# A nanobody against a DUF1987 protein

A tyrosine sits on a loop of our target, its ring available for hydrophobic contact and its hydroxyl for hydrogen bonding. The surrounding site includes leucines, an arginine and a cluster of acidic residues. The target is a DUF1987 domain-containing protein from Marinoscillum sp., possibly just one domain of it.

Here is the target: MVDFQIEATLNSPLIRLESDAGRILIQGRSTPESSIGIYFPVIEKVKKLFANVPRIDVTISLLYFNTSSSKCLFDLFKELKRLERRGAELSVHWYYEHDDEDMLETGEDYADILDLPFHFHPLIQMDNDSTPIAC

And here is the starting nanobody: QVQLVESGGGLVQPGGRLRLSCAASGFTLSNYYVQWYRQSPGTERELVAAIFRGGGRTDYGDSVKGRFTISRDNAKTTVYLEMNSLKPEDTATYYCSALRGIRDYWGRGTQVTVSS

The two are predicted to dock like this:
């Protein structure tokens, strides 16, 4: 059951929250003019909907994102860290193109700075329409 | 030195056509996704078109679908925007942006003016 969804646009991702399944999906591209306008409502929904969810699986599959989106994703991961400290079992699945060293390094930095359990999934080529969702 | 440079702008009559070019120096543009944006004074920047690294997928803003075509020639490390059936509302500064991961490069823009 989808509790909350933002539809993808050419420069903003699909964002889907499924609290009954413990799933969060962020997929596509993130270069919006206002990253806060997209991500702030998502973070507020995560605080409420996932407060008592025992296992949270997060899938991040972004072809590219800008600096303001990077800051907003950091804020989302900080909220997920708070949920983990309260007892949630967290997994973050970070998809990236195998030769995109900057994307891999960014995911590794989030994982290290926040001490979060990231799982890295290299792909030959990412396509936001064909990227698997929670295989 | 890393640079991304747009060219091909100018003054054109309504119904006319232009071809913009986006070229990189100091890095390999073929490894990057490329977007074209435009901005008129007093408005927000609008995404016009996007092209994947291999050129197999293109996407367009609603206001330009069917009139504009984005393409790339990776052997020449150049991305193009073919603009047909130009309208006065297409008047703007056009920017290309090269994106990979969180790395982005922007050009300085090229002016397109559609006027009688």
């Amino acid at each position: 059951m989808v509790d909350f969804q933002i539809e993808a646009t050419l420069n903003s991702p699909l964002i889907r929250l499924e609290s009954d399944a413990g799933r969060i999906l962020i997929q596509g591209r993130s270069t919006p003019e206002s990253s806060i306008g997209i991500y702030f409502p998502v973070i507020e929904k995560v605080k409420k909907l996932f407060a008592n969810v025992p296992r949270i699986d997060v899938t991040i599959s972004l072809l590219y994102f800008n600096t303001s989106s990077s800051k907003c994703l950091f804020d989302l991961f900080k909220e997920l860290k708070r949920l983990e400290r309260r007892g949630a079992e967290l997994s973050v699945h970070w998809y990236y193109e195998h030769d995109d060293e900057d994307m891999l390094e960014t995911g590794e930095d989030y994982a290290d700075i926040l001490d979060l359990p990231f799982h890295f999934h290299p792909l030959i080529q990412m396509d936001n329409d064909s990227t698997p969702i929670a295989c | 030195q890393v640079q991304l440079v747009e060219s091909g702008g100018g003054l054109v009559q309504p119904g006319g056509r232009l071809r913009l070019s986006c070229a990189a120096s100091g890095f390999t543009l073929s490894n990057y996704y490329v977007q074209w944006y435009r901005q008129s004074p007093g408005t927000e920047r609008e995404l016009v078109a996007a092209i994947f690294r291999g050129g197999g997928r293109t996407d367009y803003g609603d206001s330009v679908k069917g009139r504009f075509t984005i393409s790339r020639d990776n052997a020449k490390t150049t991305v193009y925007l073919e603009m047909n059936s130009l309208k006065p509302e297409d008047t703007a500064t056009y920017y290309c942006s090269a994106l990979r991961g969180i790395r982005d490069y922007w050009g300085r823009g090229t002016q397109v003016t559609v006027s009688s």

Every structure and outcome here is a model's prediction, plausible but untested by experiment. Numbering is sequential along each chain and follows no antibody scheme. That tyrosine is the target's Y64. Each candidate carries mutations in the nanobody and is compared with the parent sequence, the best design so far.

## The arginine loop and the helical edge

We begin with D59Q in CDR2. The aspartate rests against the target's L10 and forms a salt bridge with its R29. The mutation is predicted to be very harmful, and we keep the parent. The model can no longer place the nanobody reliably, which suggests that the starting interface depends on that charge pair.

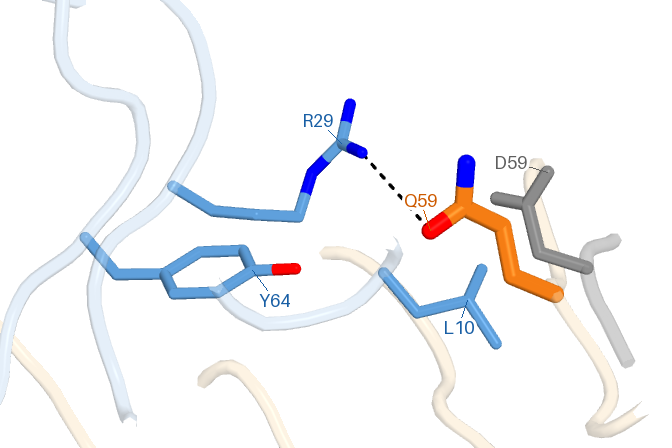
D59Q near the target's L10, R29 and Y64, with the old side chain gray, the new one orange and target residues blue. Each close-up shows one of several predicted models, with close polar atoms joined by dashes; the text goes by what most predictions agree on, which may be fewer bonds.

Now take I102G in CDR3, where the isoleucine leans on the target's F65 and T106. This candidate ranks far higher and becomes the parent sequence. The glycine only grazes the target, including helical residues T67, S70, M103 and T106. The binder's G101 loses its backbone hydrogen bond to F65, and its R100 replaces R103 as the partner of target D102. Removing a branched side chain probably lets the loop settle more comfortably.

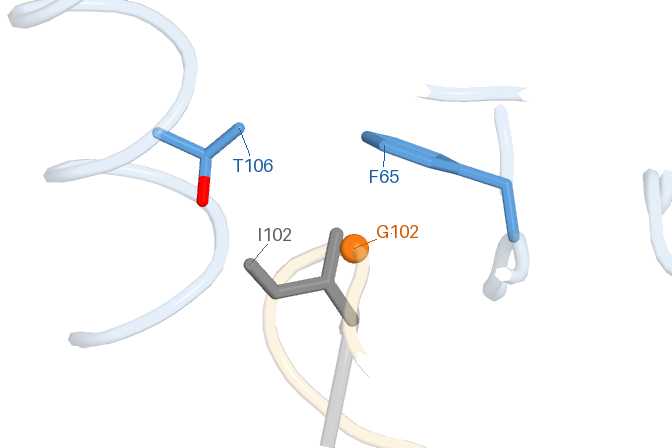
I102G beside the target's F65 and T106.

On this parent we revisit D59Q, with the aspartate still touching target L10 and paired with R29. The ranking is essentially unchanged, so the mutation is not kept. Glutamine stays against L10 and hydrogen-bonds to R29. With CDR3 rearranged, a neutral partner for the arginine seems to suffice.

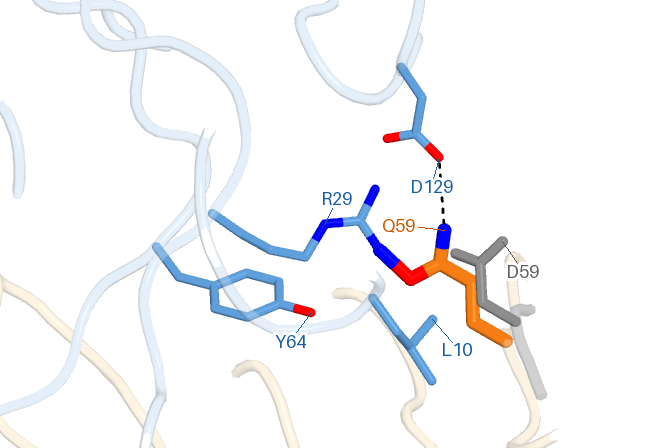
D59Q with the target's L10, R29, Y64 and D129.

Nearby in CDR2 is F52Y, at a ring that lies against the target's R29 and L63. It is predicted to be harmless but no real gain, and the parent stands. Tyrosine keeps those contacts and adds a hydrogen bond to R29, which may merely replace one with water.

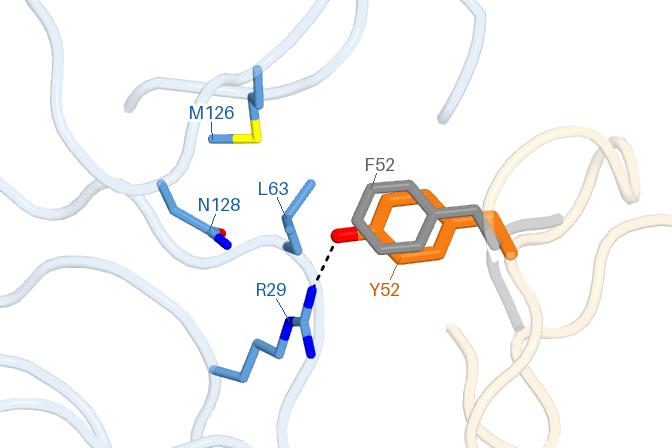
F52Y among the target's R29, L63, M126 and N128.

## The acidic patch and the neighboring helices

Consider R53K+R100L. In CDR2, R53 forms salt bridges with the target's E97 and D99 and touches its D100. In CDR3, R100 pairs with target D100 and D102 and hydrogen-bonds to the backbone of D99. The candidate is a much poorer predicted binder and is dropped. The nanobody shifts, leaving lysine paired only with D100 and leucine resting on D102. This acidic patch probably suits arginine's broad, charged head, though we cannot divide the blame between the mutations.

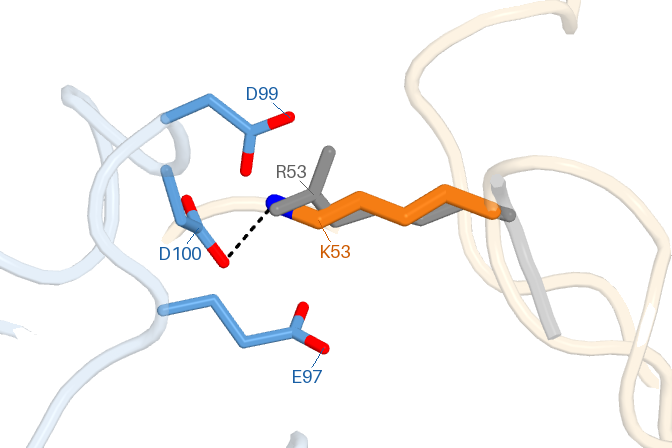
R53K facing the target's E97, D99 and D100.

A50T+G102D alters two small residues. The binder's A50 brushes target R29 and Y64, while its G102 skims the stretch from F65 to T67 and the adjacent helices. The pair is predicted to impair binding severely and is set aside. No dependable binding arrangement emerges. Aspartate may restore the crowding that glycine relieved, but threonine could also be responsible.

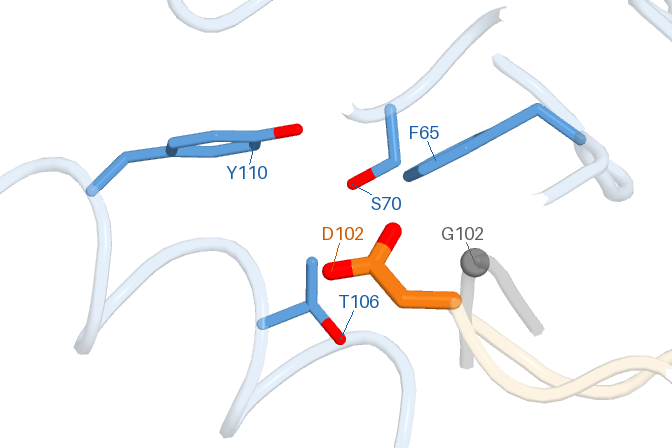
G102D, with the variant laid onto the earlier design's pose, near the target's F65, S70, T106 and Y110.

## Around the central tyrosine

In CDR1 we come to Y33H. The binder's tyrosine contacts target L63 and Y64 and hydrogen-bonds to E97. The mutation is predicted to be helpful, and it is carried forward. Histidine keeps the Y64 contact and gives up the others. The binder's R57, previously close to the like-charged R29, now pairs with E97, and its R53 takes over the salt bridge to target D100 from R100. The smaller ring may give these arginines room to rearrange.

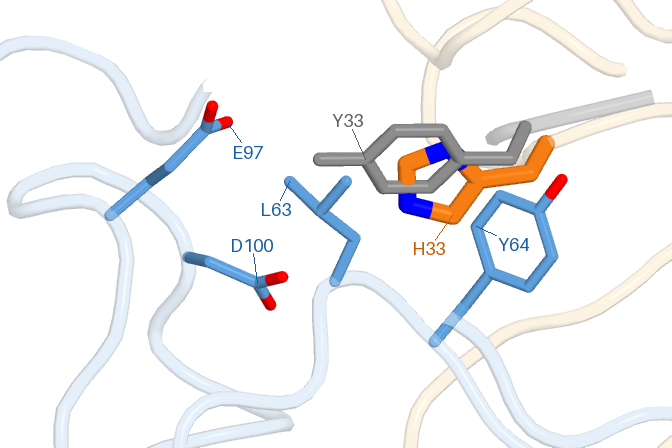
Y33H with the target's L63, Y64, E97 and D100.

F52E replaces a ring that now touches the target's R29, L63 and Y64. The candidate ranks about level with the parent and is not adopted. Glutamate keeps the L63 contact but lies near the like-charged E97. The binder's R57 loses its bonds to target E97 and M126 and returns toward R29, while H33 gains contact with L63. The ring appears dispensable, although the contacts do not explain why these losses cost so little.

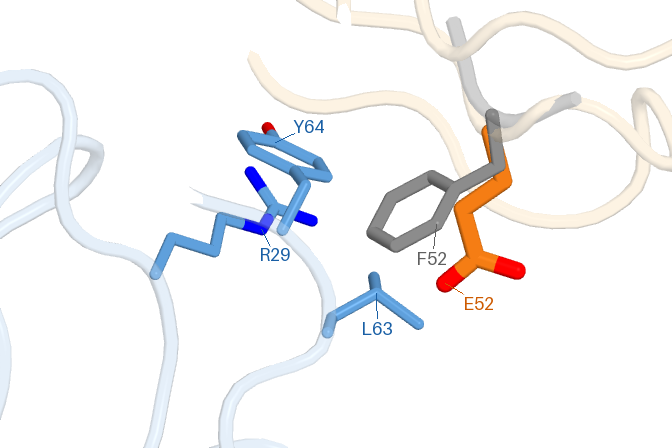
F52E beside the target's R29, L63 and Y64.

Next is L99F in CDR3, where leucine sits against the target's N66. This is predicted to diminish binding sharply, so leucine stays. Phenylalanine reaches T31 and Y64 as well as N66, but the binder's Q35 loses contact with T31, and R53 and R57 lose their bridges to target D100 and E97. The larger ring probably wedges in at its neighbors' expense.

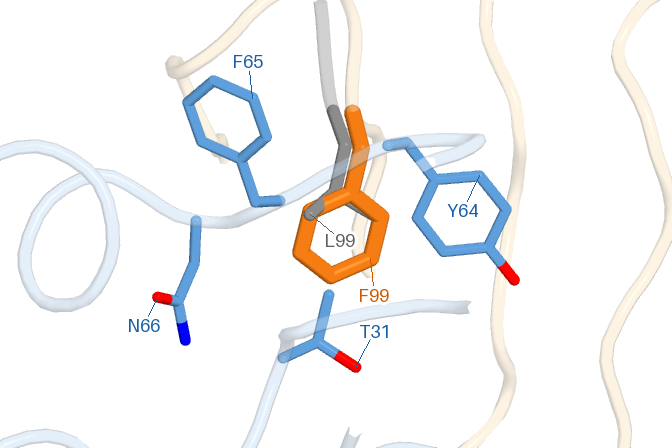
L99F among the target's T31, Y64, F65 and N66.

## The target's tail and the base of CDR3

R57F changes a CDR2 arginine that pairs with the target's E97, lies along Q125 and hydrogen-bonds to the backbone of M126. The candidate ranks far lower and is discarded. The nanobody docks differently, with phenylalanine against target S70, K71 and F74. A ring without polar groups presumably cannot stand in for arginine at the original site.

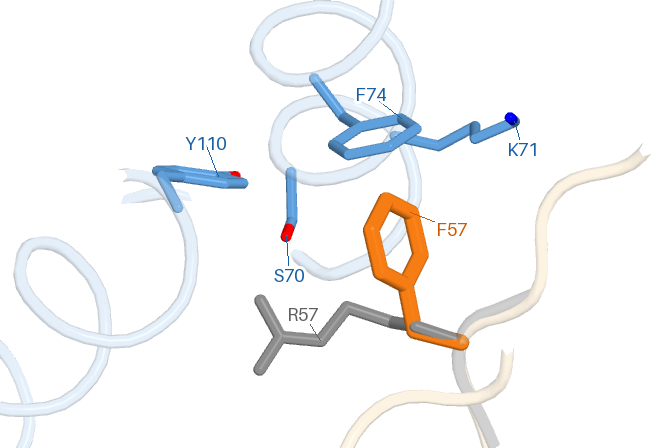
R57F near the target's S70, K71, F74 and Y110, with the old binder laid onto the new pose.

With L99M+D104Y we alter both ends of CDR3. Both original residues touch target N66, and D104 also hydrogen-bonds with the side chain and backbone of T67. This is a poorer predicted binder, and the parent remains. The nanobody again adopts another orientation, with methionine on target D112 and I113 and tyrosine finding no lasting partner. Losing the aspartate's hydrogen bonds is a plausible cause, but neither mutation is tested alone.

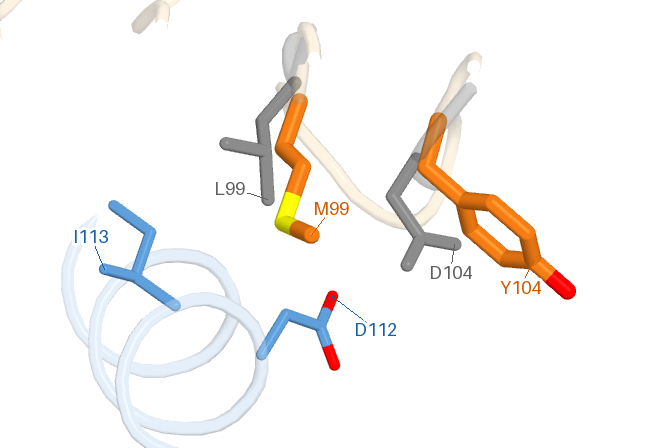
L99M+D104Y with the target's D112 and I113, the old binder being laid onto the new pose.

R57Y returns us to the arginine that meets target E97, Q125 and M126. It is predicted to be strongly harmful and is not retained. Tyrosine makes only glancing contact with R29, and over in CDR3, G102 and D104 lose backbone hydrogen bonds to target S70 and T67. A hydroxyl does not rescue the ring, so arginine's reach and flexibility may matter along with its charge.

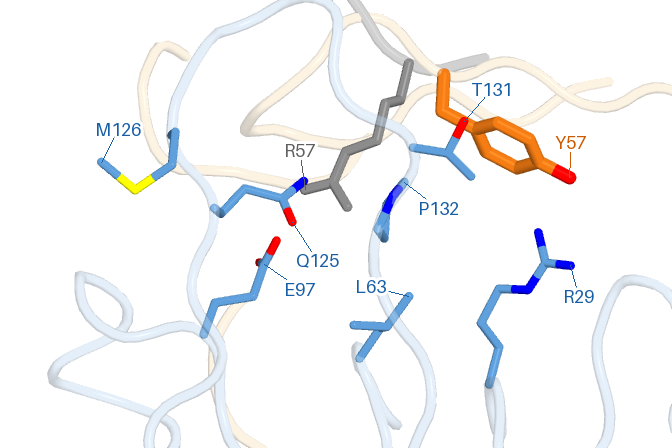
R57Y amid the target's R29, L63, E97, Q125, M126, T131 and P132.

## The rim of the tyrosine loop

H33W+R57H changes both the histidine against target Y64 and that same arginine reaching toward E97, Q125 and M126. The candidate ranks well below the parent, by a large margin, and is dropped. Its placement on the target is uncertain. Either a bulky ring at 33 or a short residue at 57 could be the cause, and both readings fit the earlier candidates.

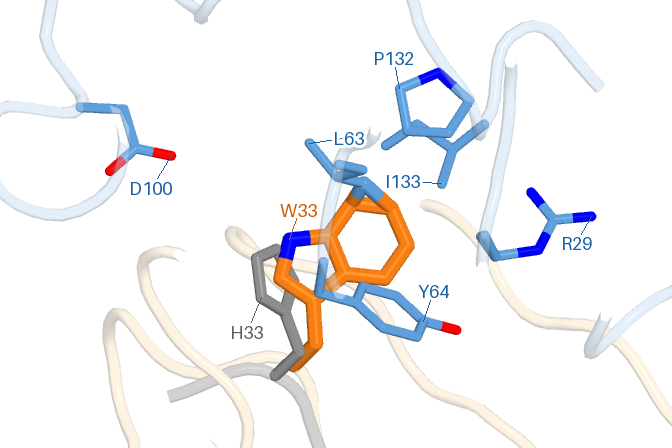
H33W with the target's R29, L63, Y64, D100, P132 and I133.

L99V shortens the leucine next to target N66. It is predicted to impair binding, and leucine is retained. Valine touches T31, Y64 and F65 instead, and the binder's G102 swaps its hydrogen bond with S70 for one with the backbone of T67. Since both larger and smaller side chains do worse, leucine's shape probably helps seat CDR3.

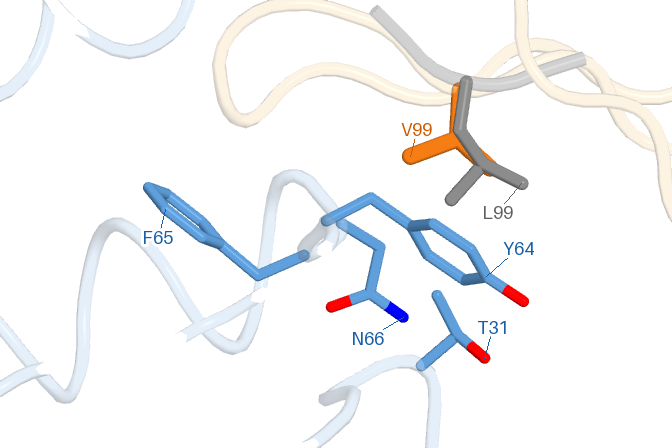
L99V against the target's T31, Y64, F65 and N66.

Now we combine F52E+D59Q. The phenylalanine contacts target R29, L63 and Y64, while the aspartate touches L10 and pairs with R29. Together the mutations are predicted to boost binding, giving us a new parent sequence. E52 takes over the salt bridge to R29 and keeps the L63 contact, and Q59 lies against L10 and R29. The binder's H33 gains L63, while R57 lets go of E97. Neither mutation helped alone, though D59Q was tried only on earlier parents. The likely explanation is that the pair relocates the negative charge, so that two acids do not compete for one arginine.

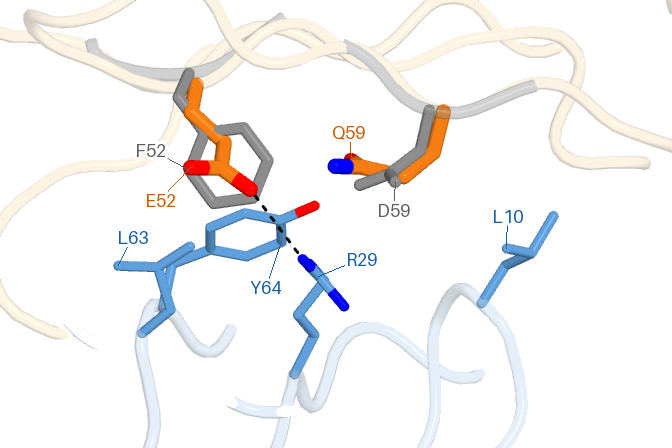
F52E+D59Q around the target's L10, R29, L63 and Y64.

## The turn of CDR3

G101L adds a side chain to a glycine whose backbone hydrogen-bonds to the target's T106. The result is a far poorer predicted binder, so glycine stays. Leucine touches target D102, but the T106 bond disappears, as do the binder's G102 bond to S70 and L99 contact with Y64. The turn probably needs glycine's small size or backbone freedom to lie close to the helices.

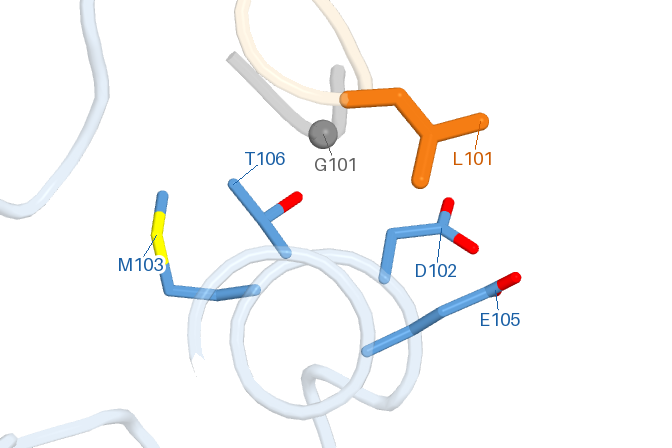
G101L beside the target's D102, M103, E105 and T106.

## What the target wants

The best design carries Y33H+F52E+D59Q+I102G. It ranks far higher than the start, and its interface is predicted with confidence.

Its sequence is: QVQLVESGGGLVQPGGRLRLSCAASGFTLSNYHVQWYRQSPGTERELVAAIERGGGRTQYGDSVKGRFTISRDNAKTTVYLEMNSLKPEDTATYYCSALRGGRDYWGRGTQVTVSS

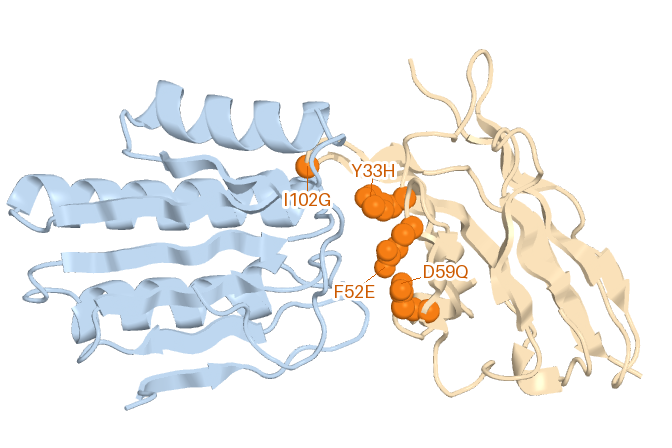
The whole final complex, with the target pale blue, the binder pale orange and side chains that differ from the start as orange spheres.

The predictions favor a compact CDR3, with glycines at binder positions 101 and 102 whose backbones bond to target T106 and S70. They favor leucine at 99, against T31, Y64 and N66, and histidine at 33, against L63 and Y64. In the model, the binder's D104 holds T67, its Q35 and Y37 bond to T31, and its L47 covers L10 and N11, although none of these is varied alone.

For the charged surfaces, the predictions favor an acid facing target R29, best supplied by glutamate at 52 with glutamine at 59. They also favor keeping arginines at 53 and 100 for the acidic patch, on the evidence of a joint mutation, and at 57, toward Q125 and M126. They argue against rings at 57, side chains in the CDR3 turn, and reshaping the leucine at 99, even when the replacement touches more of the target.